# Fitting a nanobody to a YARHG domain

This site on a YARHG domain-containing protein from Hyphomicrobiales mixes arginines, acidic residues and nonpolar side chains across helices and loops. A binder must cover the nonpolar surface while compensating each polar group for the water it displaces.

Target sequence: MADQPCDQLWQQRNSIFKAGGYCFRTPRAIAAFGNAGCKYDNILDVPLSARDRQVVNDIQRIERIKACPR

Starting nanobody: DVQLQESGGGLVQAGGSLRLSCAASGSSLRSYTVGWWRQAPGKEREFVARINPKGIITLADSVKGRFTISIDSAENTLALQMNRLKPEDTAVYYCFASDDWVYWGQGTQVTVSS

Folding the sequences together gives this model.
Amino acid sequence: MADQPCDQLWQQRNSIFKAGGYCFRTPRAIAAFGNAGCKYDNILDVPLSARDRQVVNDIQRIERIKACPR
Amino acid sequence: DVQLQESGGGLVQAGGSLRLSCAASGSSLRSYTVGWWRQAPGKEREFVARINPKGIITLADSVKGRFTISIDSAENTLALQMNRLKPEDTAVYYCFASDDWVYWGQGTQVTVSS
């Protein structure tokens, strides 16, 4: 995971939120995933499993360490 | 990117008041959903209050009528006014800002003694 490019980490993290019904706010994420049928305007309201929450947290930590663009 | 720094925590007697502040740098808070979560010892983080970019405020039931959340756009700060404090409000309070990413402050301790 730590050796993956920033864009791959970004896509993995946001794919989890897309599957959870998140309504993206940034142009990059809207272009990549779209908002059709989304349910949650606040990212902290998205109902993630405990496993998916941990995966998202791990990816975010690595993105921060690598200084990935948001 | 936004960096967040909380302040205003401390020790207060039950029934008292505290005002927490969260200073933001790097970006305007108006672009984000912003708010507060808290974590008591041995418990998971608990939602307290938020304001979305449209100005819609949401408060946890446990704090409605006692806590008020606000943004000062000129100072780029988020505030939490906490009145009628109870020992159950004792926690580390974390400021957050979110869009497709979540930014957290480092936390400020609030201790309410009986």

Numbering is sequential along each chain, without an antibody scheme. All structures and binding effects here are computed rather than measured, and may be mistaken. Each round tests substitutions against the parent sequence, the best design up to that point.

## 1. P53E

P53E replaces a proline in the binder's CDR2 that rests against target R25. My read of the prediction is that affinity probably does not change, and the parent sequence stands.

E53 keeps the packing and adds a salt bridge to R25. The cost of desolvating and ordering a flexible glutamate may cancel the attraction.

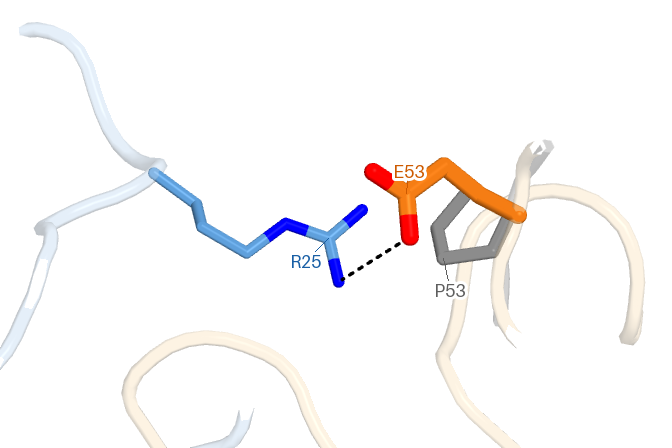
P53E beside target R25, with the old side chain gray, the new one orange and the target blue. Here and below, any dashes link polar atoms that lie close in one sampled model; only those that persist from model to model count as bonds in the text.

## 2. F96D+D99G

Both substitutions lie in CDR3, where F96 packs against target L44 and D99 makes a backbone hydrogen bond to target Y22. Introduced into this binder, F96D+D99G is a predicted improvement, and both are carried forward.

D96 only grazes L44, while G99 keeps the backbone bond. Binder D100 gains a backbone hydrogen bond to Y22, and binder R50 loses its packing against target N42. Glycine may let the loop settle more comfortably, but neither substitution can be credited alone.

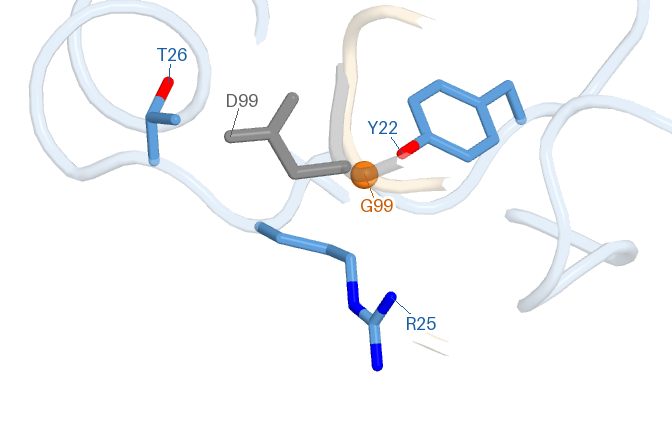
D99G with target Y22, R25 and T26.

## 3. Y32R+D100E

Y32, in CDR1, brushes target R25. Binder D100 nestles against target Y22, F24, R25 and T26, hydrogen bonding to Y22, T26 and the backbone of R25 and T26. The Y32R+D100E variant is predicted to bind far worse and is dropped.

No reliable pose emerges. An arginine near R25 could be repelled, and a longer acid could strain the hydrogen bonds, but these effects cannot be separated.

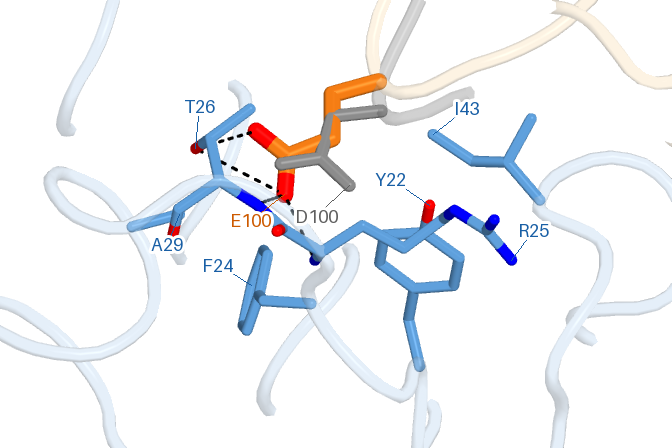
D100E among target Y22, F24, R25, T26, A29 and I43.

## 4. D96E+G99V+D100E

Three CDR3 residues grow: D96 at the edge of target L44, G99 with its backbone bond to target Y22, and D100 against the target loop from Y22 to T26. In the model, the combination likely disfavors complex formation, so it is not kept.

E96 packs against L44 and V99 against target R25. E100 keeps its bonds to R25 and T26 and reaches target A29 and R13, but loses its hydrogen bonds to Y22. Binder T33 gains one to target N42. The added contacts may not repay a poorer carboxylate fit, though position 96 or 99 could also contribute.

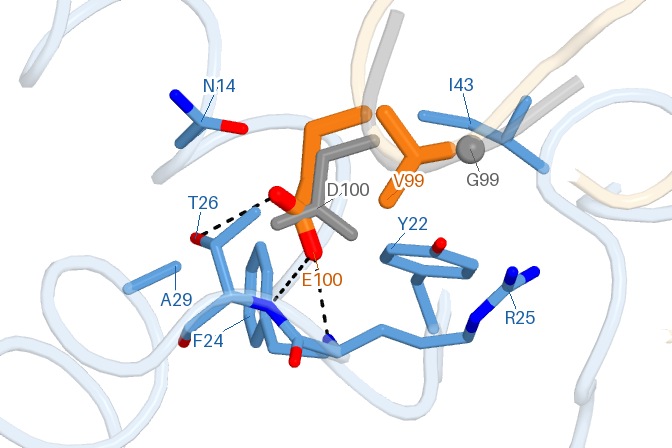
D100E and G99V with nearby target residues, including Y22, F24, R25, T26 and A29.

## 5. W101A+V102I

In CDR3, W101 lies against target R13, Q60, E63, R64 and R70, and V102 against target L44. I read the prediction for W101A+V102I as a probable large loss in affinity, and the parent sequence stays.

The complex cannot be modelled with confidence. Alanine removes a broad ring suited to lying against arginines, which is a plausible cause, although the bulkier isoleucine may share the blame.

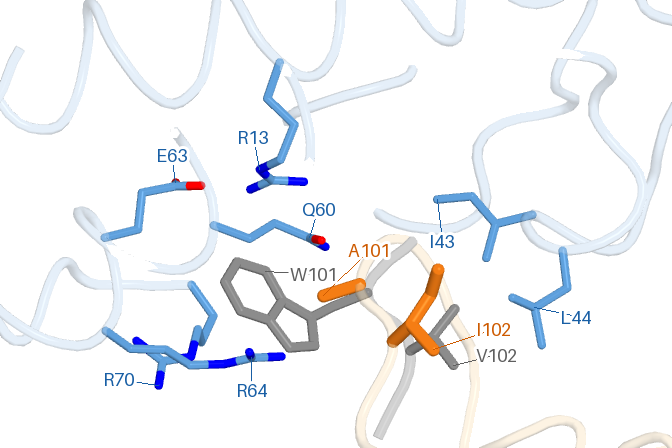
W101A and V102I with target R13, I43, L44, Q60, E63, R64 and R70.

## 6. R50G+G99L+Y103N

R50, in CDR2, forms a salt bridge with target D45. In CDR3, G99 bonds through its backbone to target Y22, and Y103 skims target R70. Together, the three substitutions are a large predicted setback for binding and are discarded.

No dependable structure results. Glycine cannot make the salt bridge and asparagine gives up an aromatic ring, so either loss might matter. This round does not isolate the leucine.

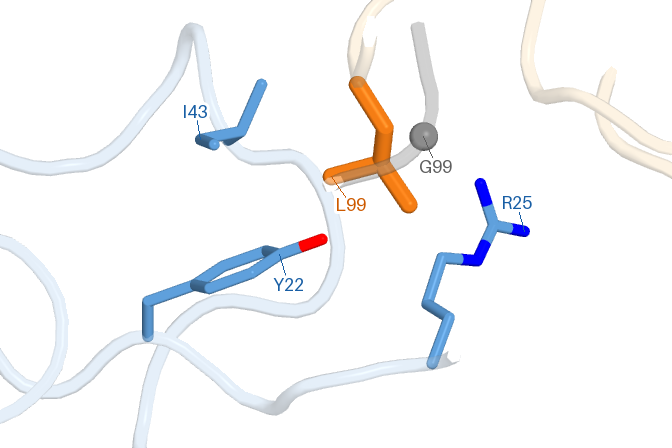
G99L laid onto the earlier design's pose, with target Y22, R25 and I43.

## 7. P53D

In the current parent sequence, P53 makes only glancing contact with target R25. The P53D variant is predicted to bind better and becomes the parent sequence.

D53 forms a salt bridge with R25. Glutamate does so too in round 1, without benefit, so charge alone seems insufficient. The shorter aspartate may pay less to hold its position, although the two rounds also start from different parents.

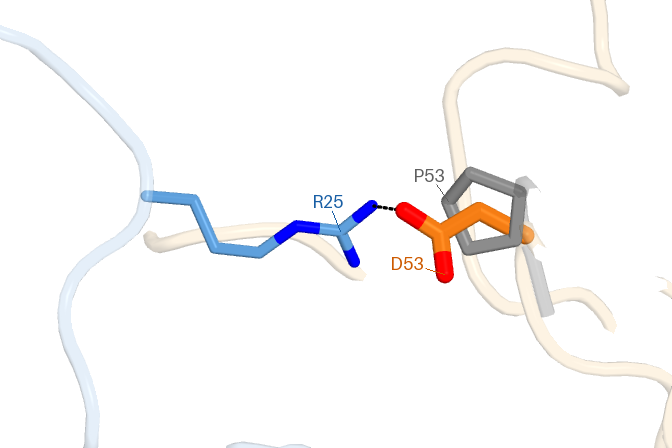
P53D beside target R25.

## 8. G99L

G99L adds a side chain where the binder offers only a backbone hydrogen bond to target Y22. By prediction, it likely leaves complex formation unaffected, and glycine stays.

L99 preserves the bond and leans on target R25 to no evident advantage. Glycine therefore seems dispensable here, and the loss in round 6 more likely involves R50G, Y103N or both.

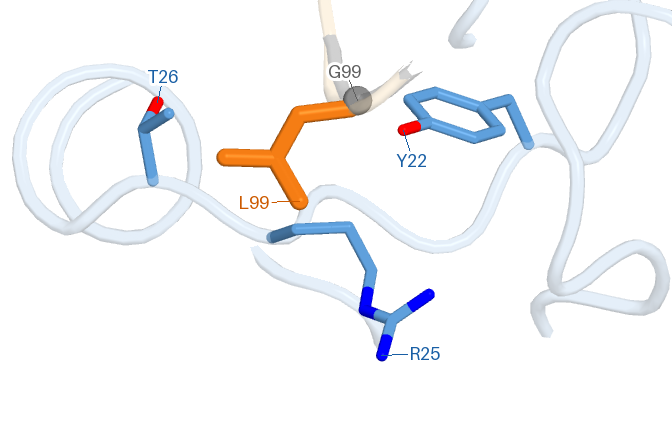
G99L with target Y22, R25 and T26.

## 9. Y103R

Y103R replaces the CDR3 tyrosine that lightly touches target R70. My read of the computed result is a probable large loss in affinity, so tyrosine is retained.

The model finds no convincing pose. A positive charge near target R64 and R70 may be repelled, or the ring may support the binder's own loop. Sparse contact does not guarantee that a position is free to change.

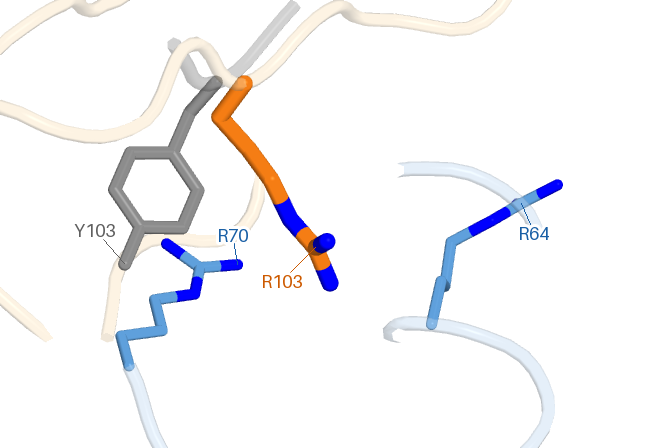
Y103R with target R64 and R70.

## 10. S31D+D96F+G99D

S31, in CDR1, makes a backbone hydrogen bond to target R25. D96F and G99D reverse round 2, beside target L44 and Y22 respectively. Introduced into this binder, the set is a large predicted setback and is not adopted.

D31 scarcely meets R25, F96 regains its packing against L44, and D99 keeps the backbone bond. The result agrees with round 2 in favoring the D96 and G99 pair, but S31D confounds the comparison, and the contacts do not explain the size of the loss.

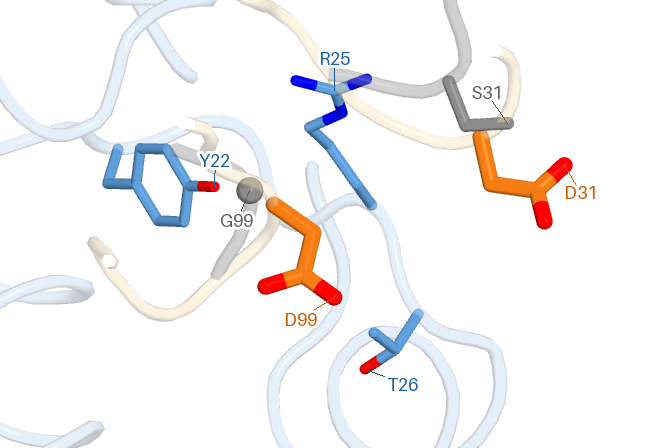
G99D and S31D with target Y22, R25 and T26.

## 11. S98P

S98, in CDR3, makes a backbone hydrogen bond to target R25. The S98P variant is expected to bind far worse, and serine remains.

Its placement on the target is uncertain. Proline restricts backbone angles and lacks an amide hydrogen, so it may distort the loop that presents binder D100 and W101.

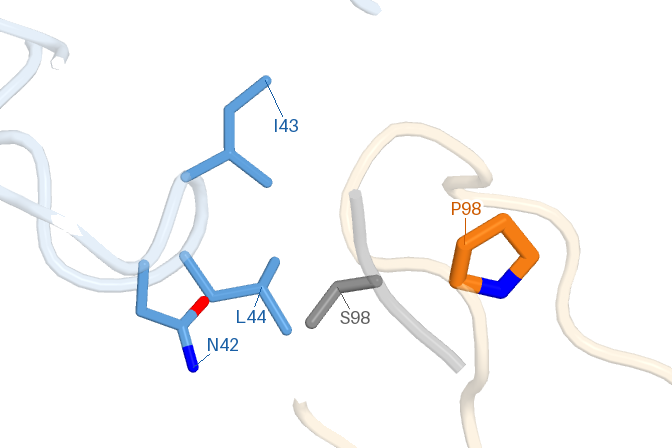
S98P laid onto the earlier design's pose, with target N42, I43 and L44.

## 12. S98D+D100N

This pair moves a negative charge along CDR3, from D100, which grips the target loop from Y22 to T26, to position 98, where serine has a backbone bond to target R25. In the model, S98D+D100N likely disfavors complex formation strongly, and it is set aside.

There is no trustworthy pose to inspect. Asparagine is about the size of aspartate but is a weaker partner for backbone amide hydrogens. That could explain the loss, as could a disruptive acid at 98.

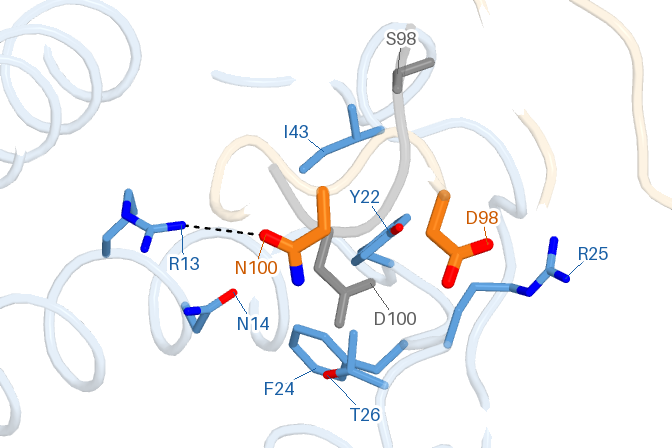
D100N and S98D with nearby target residues, including R13, Y22, F24, R25 and T26.

## 13. D96E

D96E lengthens a CDR3 acid that hardly reaches target L44. I read this prediction as a probable loss in affinity, and aspartate stays.

E96 now packs against L44. Pressing a charged side chain against leucine may cost hydration without supplying a polar partner. This substitution could also account for some of the loss in round 4.

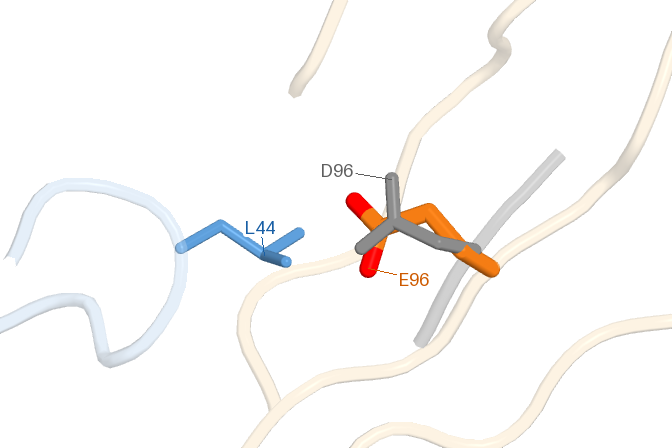
D96E beside target L44.

## 14. T58S

T58, in CDR2, has no lasting contact with the target. Introduced into this binder, T58S is predicted to be neutral, and the parent sequence is unchanged.

S58 makes no lasting contact either, so the missing methyl group probably matters little to the interface.

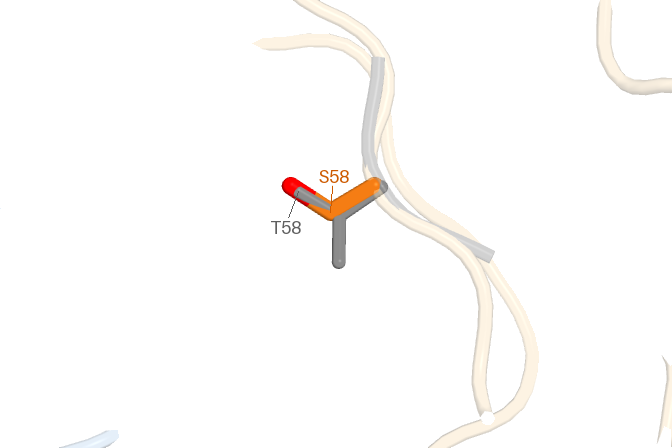
T58S, with no target residue close enough to be drawn.

## 15. S31E

S31E places an acid in CDR1, where serine has a backbone hydrogen bond to target R25. The variant is predicted to bind about as well and is not carried forward.

E31 keeps that bond but forms no salt bridge. A nearby opposite charge apparently offers little by itself.

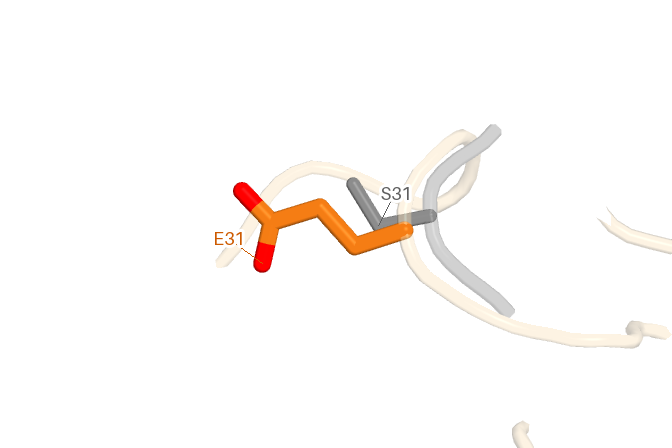
S31E, with no target residue near enough to be shown.

## 16. S28N+S31D+W101F

In CDR1, S28 has no persistent target contact and S31 has its backbone bond to target R25. In CDR3, W101 lies against target R13, Q60, E63, R64 and R70. By prediction, S28N+S31D+W101F likely favors complex formation, and all three are kept.

N28 remains unengaged, D31 only grazes R25, and F101 retains all the tryptophan's partners. Binder D1 gains a salt bridge to R64, while binder V2 and D100 gain backbone hydrogen bonds to R64 and R13, respectively. The smaller ring may allow a closer approach, but no substitution is isolated.

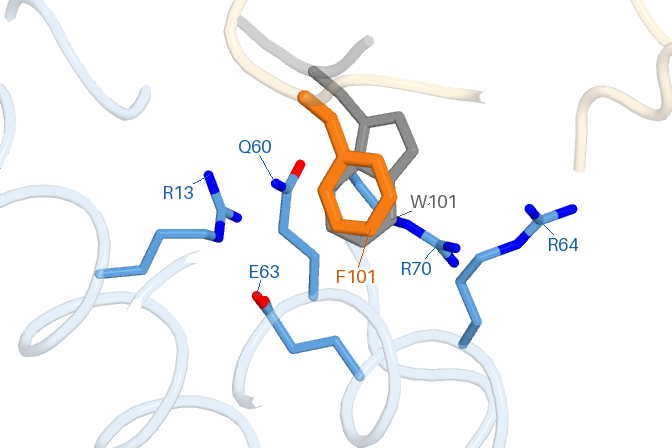
W101F with target R13, Q60, E63, R64 and R70.

## What the target wants

The best design comes from round 16. It carries S28N+S31D+P53D+F96D+D99G+W101F, has a confidently modelled interface, and is predicted to bind far better than the starting nanobody.

Final sequence: DVQLQESGGGLVQAGGSLRLSCAASGSNLRDYTVGWWRQAPGKEREFVARINDKGIITLADSVKGRFTISIDSAENTLALQMNRLKPEDTAVYYCDASGDFVYWGQGTQVTVSS

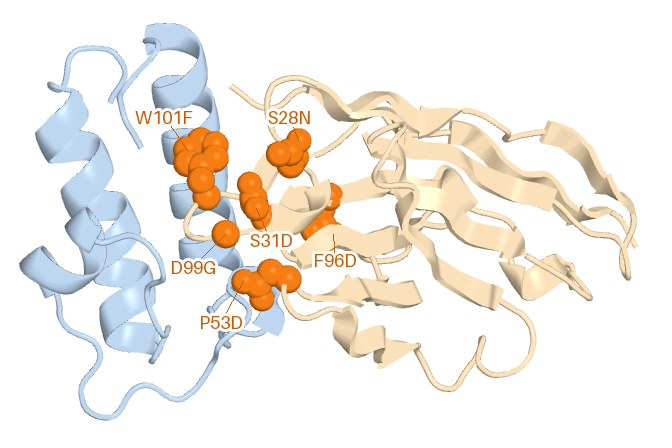
The final complex, with the target pale blue, the binder pale orange and side chains that differ from the start as orange spheres.

The predictions favor an interface centered on CDR3, with aspartate at 100 hydrogen bonding to the target loop from Y22 to T26, and an aromatic ring at 101 against target R13, Q60, E63, R64 and R70. Nonpolar binder residues W37, V102 and W104 cover target L44, and binder Y103 rests on R64. Around them, salt bridges join binder D53 to target R25, binder R50 to target D45, and binder D1 to target R64 and R70.

Aspartate is favored over glutamate at 96, and apparently at 53, while 99 accepts glycine or leucine. The predictions argue against proline at 98 and arginine at 103. Less directly, because the evidence comes from combined substitutions, they also discourage replacing D100, removing R50 or stripping the ring from 101.